Engineer: How does this starting antibody Fv sit on its target, a 7,8-dihydroneopterin aldolase from the Bacteroidota/Chlorobiota group?

Target: MGTVALEGIEIFAYHGTSDEEQKIGNKFSIDVTIQTDFLEAARLDRLRDTVNYEVVYKVVVEVMSKPSRLLEHIAYNIIEGLRATYPNVESIEVSVSKFNPPVGGVCARSRITMKG

Starting design: VH: EVQLLESGGGLVQPGGSLRLSCAASGFTVSSYYMNWVRQAPGKGLEWVSSIRGIEGSTYYADSLKGRFTISRDNSKNTLYLQMNSLRAEDTAVYYCARWEYFRITIWGQGTLVTVSS VL: QSVLTQPPSASGTPGQRVTISCTGTSSIIGGNTVYSWYQQLPGTAPKLLIYGSNRRPSGVPNRFSGSKSGTSASLAISGLRSEDFADYYCGTTDLLLDIEVFGGGTRLEIK

In silico complex, binder last:
């Protein structure tokens, strides 16, 4: 059992709880960590028998292109997309961060983390 | 309420050109990987082309050799397929299709293209 | 040579179970390949039946099931009905090469 991670994915996207926020857009950071068994792929040098982080990235980008209100919904959709792509992995952990969130004061980021 | 509606099919001579349209409703085309898939009479499904991501990267089946161009107009929420240098073997029903997460979730009803003298 | 190979036909009688195979014969098919299945009724567009190799979308009856072993996938249909007369296609996406692939299709006859 091992870990495949793709961390610090930065994407400008149009998520938010208000129409104005969704129109303006914001920068987001996504971290993905997947627990899976890749021992056979590692022993045999087989790309297609492990979780491919380029594929993980493409799934994340697809989810981020759909405007959402909640960071929780974004994380939920990333987990569902990755589970549809890799149904047999042990676990998927996703963190979604919004930079400079509109919270009525100065705040560097808001973040949620979801495991599925 | 999610729908894809293809149009622009018809009869065209070999060597001719045709542009297919696919109007989408109920979702935003730039948020999904969009595809054209064709089916020759009595034959199976054959993937033709995809347009993907916000930047609109395009991909084509090797057999088309640059004769077809996929595009979209996000302001009209419409997908297009420009088909040039048409051949008899391009005769098929052309489906517009929405992909998400390793499957096609929505198919249009298709538009028939017939390439014949 | 095809990337995904299906038998051209299958048959069964009402109430029985039938299985349709889809075998990967190309180097792009590996242990992490995820399969989808599509049903195409006569004169209609295809419809998603199975995704994730073994998952059903909402509205698809549980008598349809999918499985995967190695580089092969199977669609099983139990409790066959006359309305199951259709063509069935397996498919997969390769996001490394950015291509979509379909099997050749299987015509299911209900006798």
């Amino acid at each position: 059992m091992g870990t495949v991670a793709l961390e610090g994915i930065e994407i400008f996207a149009y998520h938010g709880t208000s129409d104005e926020e969704q129109k303006i857009g914001n920068k987001f950071s996504i971290d993905v960590t997947i627990q899976t068994d890749f021992l056979e792929a590692a022993r045999l040098d087989r790309l297609r028998d492990t979780v491919n982080y380029e594929v993980v990235y493409k799934v994340v980008v697809e989810v981020m292109s759909k405007p959402s209100r909640l960071l929780e919904h974004i994380a939920y959709n990333i987990i569902e997309g990755l589970r549809a792509t890799y149904p047999n992995v042990e676990s998927i952990e996703v963190s979604v961060s919004k930079f400079n969130p509109p919270v009525g004061g100065v705040c560097a980021r808001s973040r949620i983390t979801m495991k599925g | 309420e999610v729908q894809l509606l293809e149009s622009g099919g018809g009869l065209v001579q070999p060597g001719g050109s045709l542009r297919l349209s696919c109007a989408a409703s109920g979702f935003t085309v730039s948020s999904y990987y969009m595809n054209w898939v064709r089916q020759a009479p009595g034959k199976g499904l054959e993937w033709v082309s995809s347009i993907r991501g916000i930047e609109g990267s395009t991909y084509y089946a090797d057999s088309l050799k640059g004769r077809f161009t996929i595009s979209r107009d996000n302001s009209k929420n419409t997908l297009y397929l420009q088909m040039n240098s048409l051949r008899a073997e391009d005769t098929a029903v052309y489906y517009c299709a929405r992909w998400e997460y390793f499957r096609i979730t929505i198919w249009g009803q298709g538009t028939l293209v017939t390439v014949s003298s | 040579q095809s990337v995904l190979t299906q038998p051209p036909s299958a048959s069964g009688t009402p109430g029985q179970r039938v299985t349709i195979s889809c075998t990967g014969t190309s180097s792009i098919i590996g242990g992490n390949t995820v399969y989808s299945w599509y049903q195409q009724l006569p004169g209609t567009a295809p419809k998603l039946l199975i995704y994730g190799s073994n998952r059903r979308p909402s509205g698809v009856p549980n008598r349809f099931s999918g499985s995967k072993s190695g580089t092969s996938a199977s669609l099983a249909i139990s409790g066959l009905r006359s309305e199951d007369f259709a063509d069935y296609y397996c498919g997969t996406t390769d996001l490394l090469l950015d291509i979509e692939v379909f099997g050749g299709g299987t015509r299911l006859e209900i006798k």

Analyst: The structures and binding effects, however plausible, are computed rather than measured. HC and LC mark the binder's heavy and light chains, and numbering is sequential along each chain.

In CDR-H3, HC Y101 and F102 cover a largely hydrophobic helical surface including target V55, V59, V63 and T85. CDR-H1 meets target S65 and K66, while CDR-L1 follows the target's R48 to T50 loop. LC R55, D94 and D98 form salt bridges with target E80, R48 and K58, respectively.

Engineer: Does HC S31K with LC R55K favour binding or disfavour it?

Analyst: The prediction disfavours it. HC S31 hydrogen-bonds to target S65, and LC R55 pairs with target E80. The variant cannot be placed reliably. A lysine beside target K66 might be repelled, but either edit could be responsible.

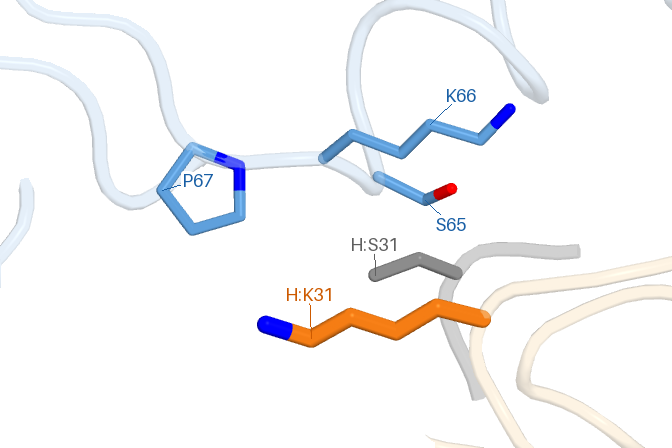
HC S31K beside target S65, K66 and P67, with the old side chain gray, the new one orange and target residues blue. Throughout, dashed lines are the polar contacts of just the one model drawn; the discussion ignores those that don't recur across predictions.

Engineer: Is HC Y101Q with LC D98K worth synthesizing for tighter binding?

Analyst: No, it is predicted to bind far worse, with no dependable pose. Glutamine removes the ring lying against target V59, E62, V63 and G81, while lysine turns the acidic partner of target K58 into a like charge. Both plausibly hurt.

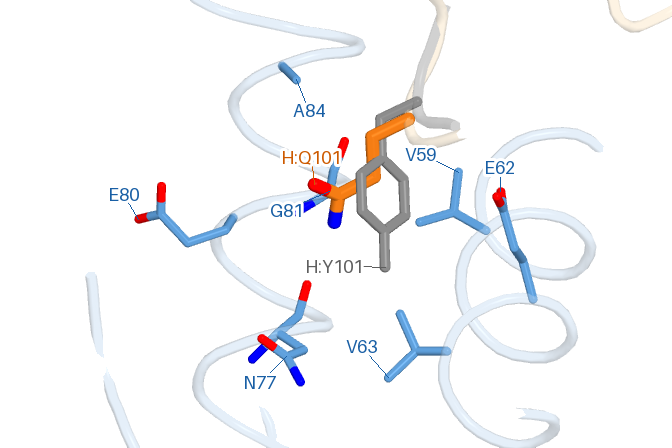
HC Y101Q, laid onto the earlier pose, near target V59, E62, V63 and G81.

Engineer: Does HC E100R with LC D94S give the target a stronger partner than the running best?

Analyst: No, a far weaker one in the prediction, and its placement is uncertain. HC E100 only grazes target E62, so I suspect the larger cost is removing LC D94's salt bridge to target R48.

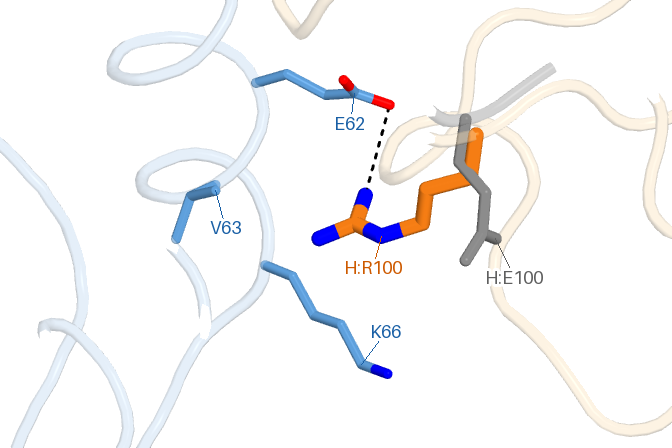
HC E100R near target E62, V63 and K66.

Engineer: Would HC Y101R with LC D98L tighten or loosen the grip?

Analyst: It is expected to loosen it greatly. No reliable pose emerges, but arginine would bring charge to the valines under the original tyrosine, and leucine cannot pair with target K58. Their separate costs are unknown.

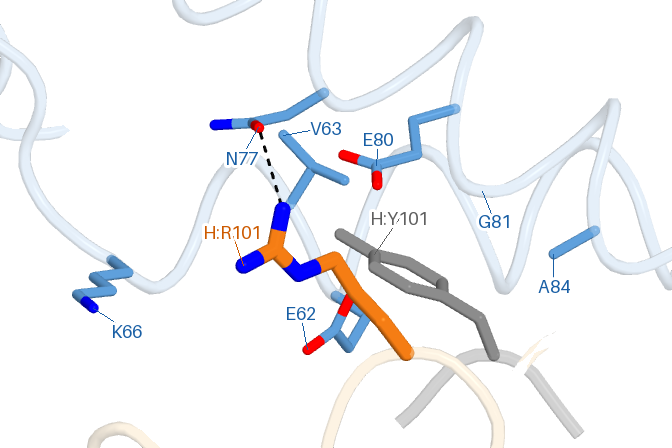
HC Y101R near target E62, V63, K66 and E80.

Engineer: Would you expect HC F102Y with LC L95Y to help engagement?

Analyst: No, predicted engagement seems unaffected. HC Y102 keeps target T85 but loses V55, while LC Y95 preserves leucine's contacts with target V55 and K58. Both tyrosines appear tolerated, and the starting design stays.

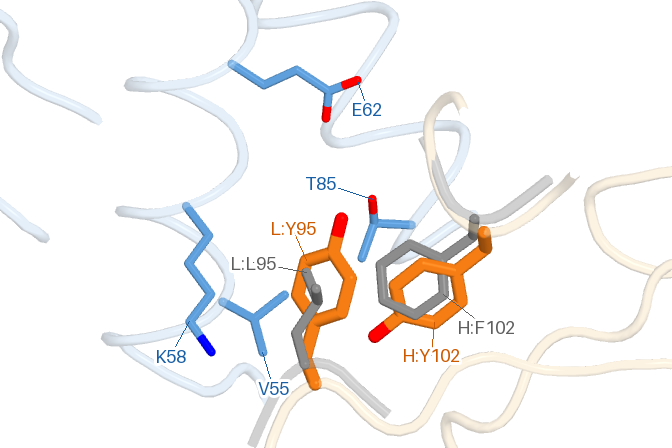
LC L95Y and HC F102Y with target V55, K58, E62 and T85.

Engineer: Which better describes HC Y101M with LC G30Y: stronger than the running best, or weaker?

Analyst: Neither; it is modelled as equivalent. Methionine retains target V59, V63 and G81, though not E62, suggesting that a flexible hydrophobic chain can replace the ring. LC Y30 finds no lasting contact, and neighbouring LC I28 lets go of target R48.

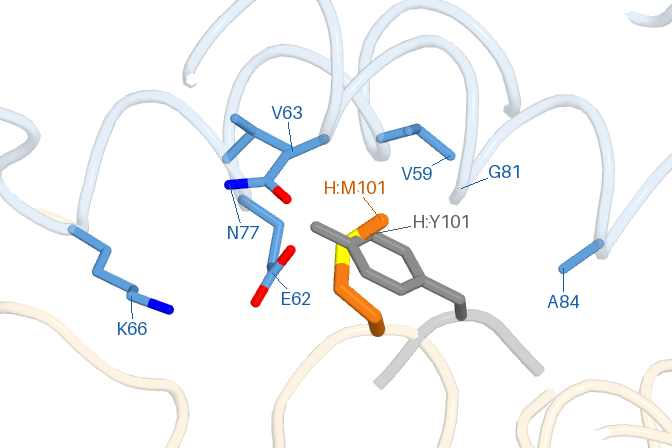
HC Y101M among target V59, E62, V63 and G81.

Engineer: Does LC S27D with LC D98W favour binding or disfavour it?

Analyst: It strongly disfavours predicted binding, leaving the pose unresolved. LC S27 only brushes target R48. The likelier problem is trading LC D98's salt bridge to target K58 for a bulky, uncharged ring.

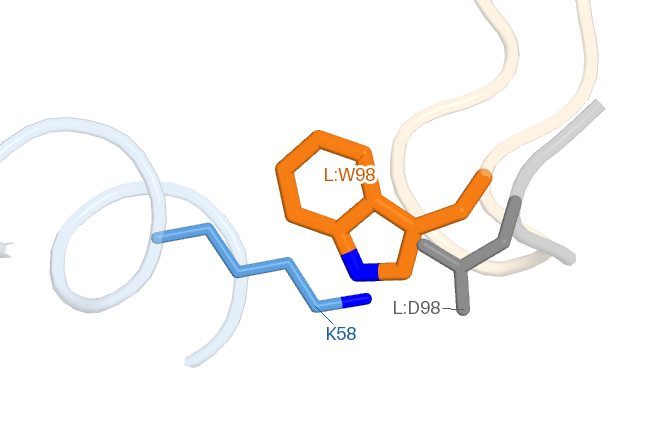
LC D98W, laid onto the earlier pose, beside target K58.

Engineer: Is LC V34A with LC L96I worth synthesizing for tighter binding?

Analyst: Likely yes: predicted binding improves, making this the running best. LC A34 touches target T85 where valine touched P87, and framework LC Y51 gains target A84. LC I96 keeps target L47 and N52 but gives up E54 and V55. The smaller alanine may let its neighbours settle closer, though neither edit is isolated.

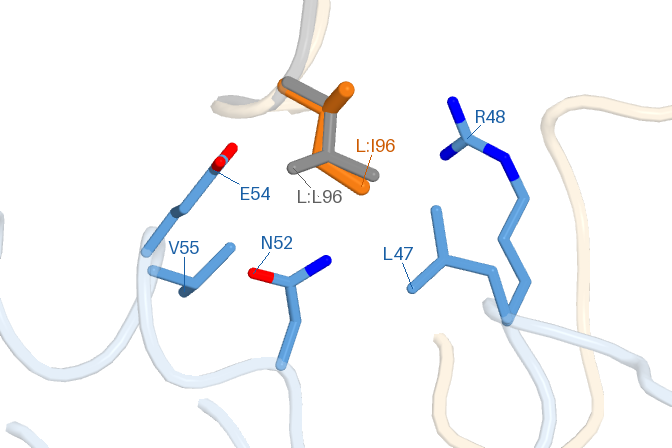
LC L96I with target L47, R48, N52, E54 and V55.

Engineer: Could you check whether HC G53L with HC F102Y makes a stronger partner?

Analyst: Yes, it is predicted to be stronger, and both edits carry forward. In CDR-H2, leucine reaches target E62 where glycine has no stable contact. HC Y102 retains target V55 and T85, and HC Y101 gains a backbone hydrogen bond to target E62, although LC N32 and L95 lose backbone bonds. The added packing may help, since HC F102Y also appears in a neutral variant, but the backgrounds differ.

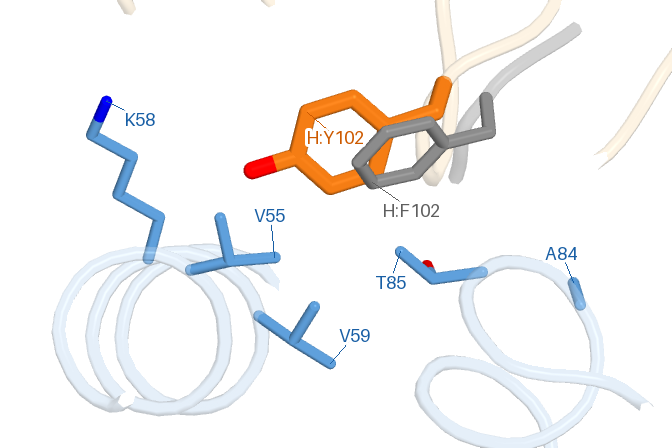
HC F102Y near target V55, V59, A84 and T85.

Engineer: Would HC Y101N with LC N32T and LC D94Y tighten or loosen the grip?

Analyst: Loosen it sharply, by prediction, with no trustworthy pose. The edits remove the ring over the target's valines, the asparagine bonded to target T50's backbone, and the acid paired with target R48. Any of these losses could matter.

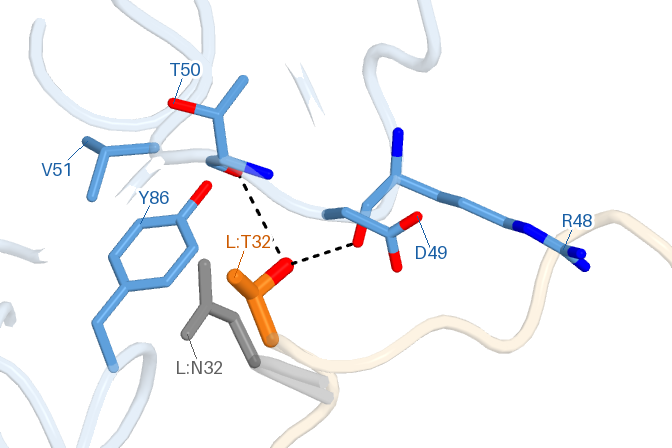
LC N32T beside target R48, D49, T50, V51 and Y86.

Engineer: Would you expect HC R52W with HC Y101F to help engagement?

Analyst: Yes, it is expected to help, and becomes the running best. HC R52 has no steady partner, whereas tryptophan rests against target K58, perhaps benefiting from lysine's long hydrocarbon stem while removing a nearby positive charge. HC F101 keeps all of tyrosine's contacts, so the hydroxyl looks dispensable.

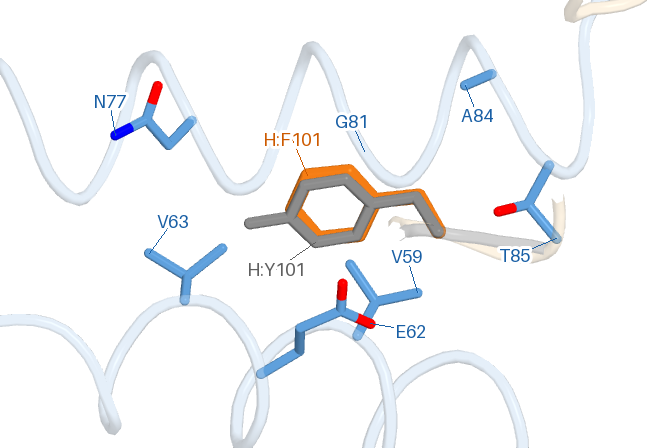
HC Y101F among target V59, E62, V63 and G81.

Engineer: Is HC T28I with HC E100K a stronger binder than the running best, or a weaker one?

Analyst: Neither; computed binding is about the same. HC position 28 stays out of steady contact, and lysine skims target E62 as glutamate does. HC W52 gains target V61 without evident benefit, so neither edit is kept.

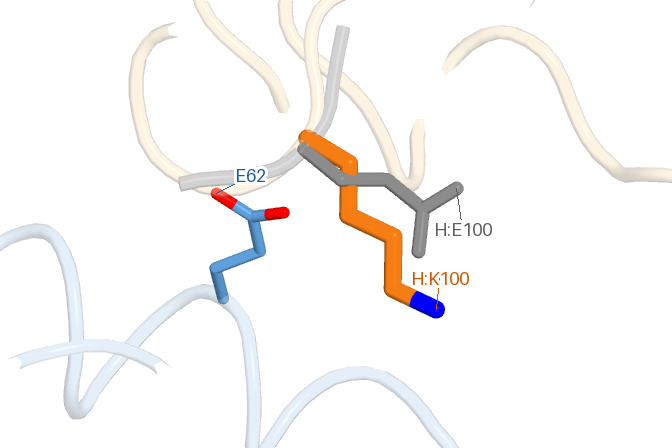
HC E100K beside target E62.

Engineer: Does HC Y33F with HC F101L favour binding or disfavour it?

Analyst: Neither, the prediction suggests. HC F33 loses tyrosine's contact with target E62. HC L101 holds target V59, E62 and G81 but not V63, while HC Y102 picks up target V59. Hydrophobic coverage apparently remains sufficient.

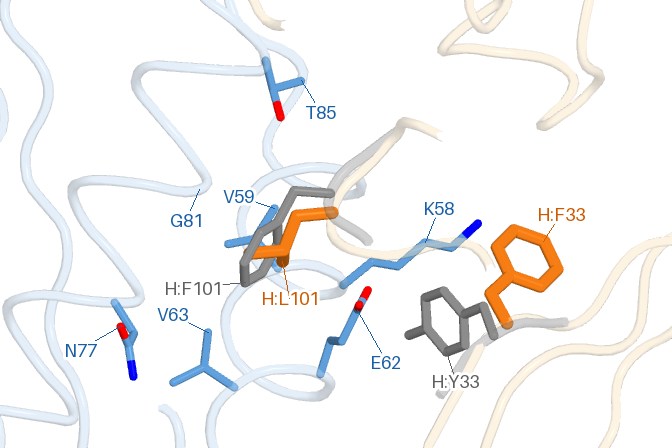
HC F101L and HC Y33F with target K58, V59, E62 and V63.

Engineer: Is the variant with HC Y32D, HC F101L and LC L95F worth synthesizing?

Analyst: No, it is predicted to bind worse. HC D32 replaces packing against target K66 with a salt bridge, but HC S31 loses its backbone bonds to target S65 and K66, and HC R98 brings a like charge near that lysine. HC L101 loses target V59, and LC F95 loses target Y86. New charge pairing seemingly cannot repay these losses.

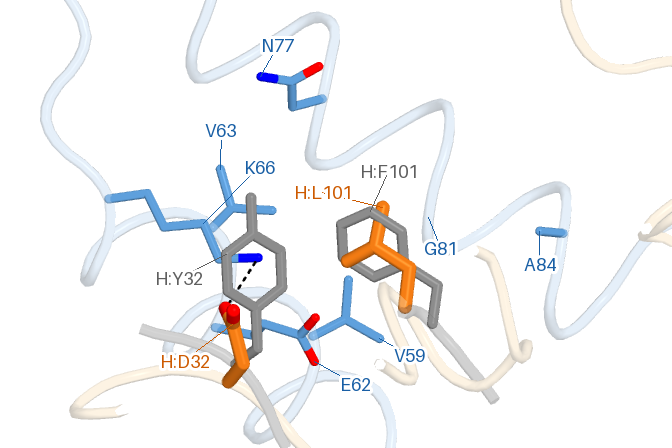
HC F101L and HC Y32D with target V59, E62, V63 and K66.

Engineer: Does HC Y33F with HC E100K give the target a stronger partner?

Analyst: No, an equivalent one as modelled. HC F33 again loses target E62, which HC K100 hardly reaches. Contacts gained elsewhere, HC W52 with target V61 and LC L95 with target N52, may compensate.

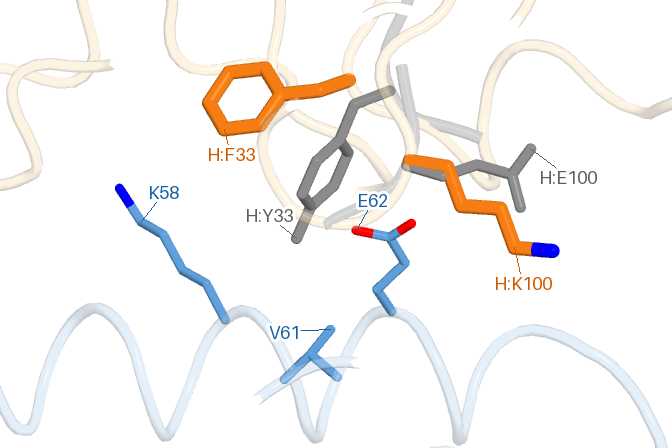
HC Y33F and HC E100K near target K58, V61 and E62.

Engineer: Would LC S26L with LC G52F tighten or loosen the grip?

Analyst: It is predicted to loosen it. LC L26 loses serine's backbone bond to target R46. LC F52 reaches target E80, G81 and A84 where glycine makes only glancing contact, but the binder shifts: HC S31 loses its backbone bonds and HC W52 leaves target K58. The ring may be wedging the binder out of position.

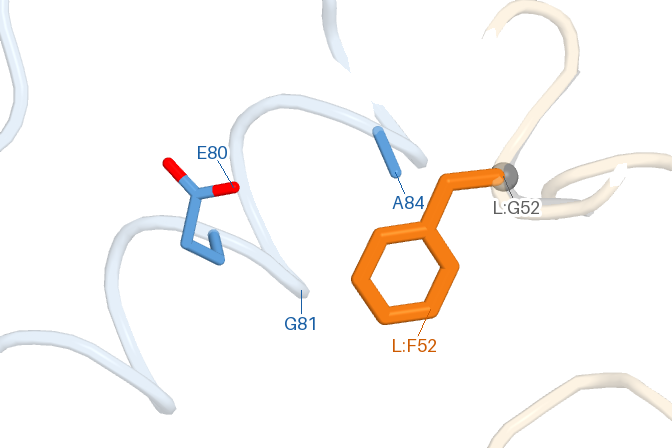
LC G52F near target E80, G81 and A84, with the old binder laid onto the new pose.

Engineer: Would you expect HC S31G with LC G31P and LC N32L to help engagement?

Analyst: Yes, predicted engagement improves, and these edits are kept. LC L32 contacts target T50, V51 and Y86, where asparagine by now touches only the last. LC P31 trades a backbone bond to target D49 for packing, and may stiffen CDR-L1. HC G31 keeps the backbone bond to target K66 but not S65, while HC Y33 and Y59 gain hydrogen bonds to target K58. The credit belongs to the combination.

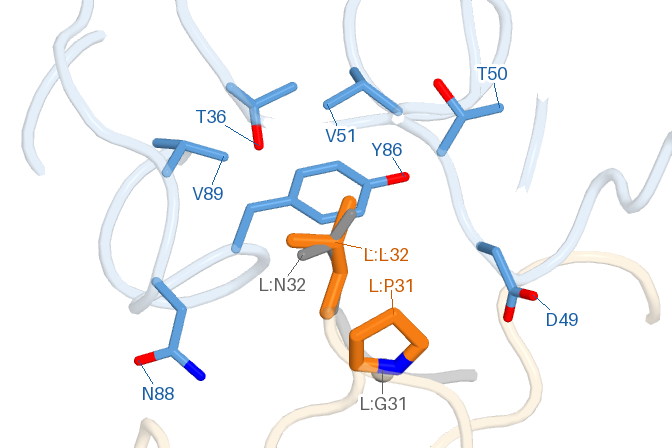
LC N32L and LC G31P with target D49, T50, V51 and Y86.

Engineer: Which design is best overall?

Analyst: That variant, which carries HC S31G, R52W, G53L, Y101F and F102Y, plus LC G31P, N32L, V34A and L96I. It is predicted to bind far better than the start, with a confidently modelled interface.

Final design: VH: EVQLLESGGGLVQPGGSLRLSCAASGFTVSGYYMNWVRQAPGKGLEWVSSIWLIEGSTYYADSLKGRFTISRDNSKNTLYLQMNSLRAEDTAVYYCARWEFYRITIWGQGTLVTVSS VL: QSVLTQPPSASGTPGQRVTISCTGTSSIIGPLTAYSWYQQLPGTAPKLLIYGSNRRPSGVPNRFSGSKSGTSASLAISGLRSEDFADYYCGTTDLILDIEVFGGGTRLEIK

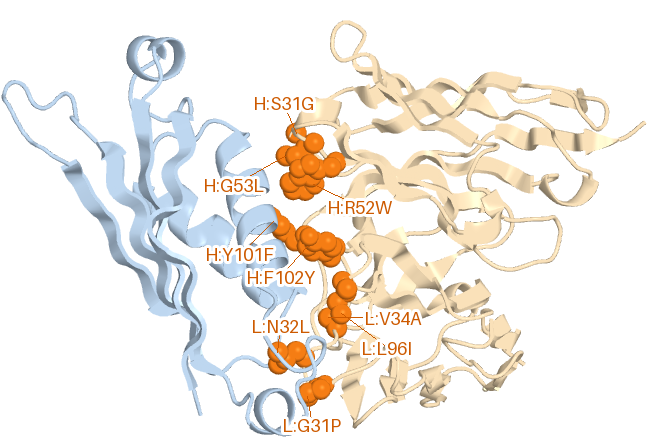
The whole final complex, with the target pale blue, the binder pale orange and side chains that differ from the start as orange spheres.

Engineer: What does this target want from a binder?

Analyst: The predictions favour a hydrophobic centre flanked by acids. HC position 101 covers target V59, V63 and G81, accepting phenylalanine, tyrosine, methionine or leucine, beside an aromatic at HC 102 against target V55 and T85. LC D94 and D98 pair with target R48 and K58.

Around that centre, they favour combinations that extend nonpolar packing: HC W52 and L53 along target K58, V61 and E62, and LC P31 and L32 against target D49 to V51, with a small residue at LC 34.

They argue against replacing either LC aspartate, since every such variant fares far worse. Glutamine, asparagine and arginine at HC 101 also look risky, though each appears only alongside the loss of one of those acids. Avoid, too, new bulk or salt bridges that come at the cost of existing packing and CDR-H1's backbone hold on target K66.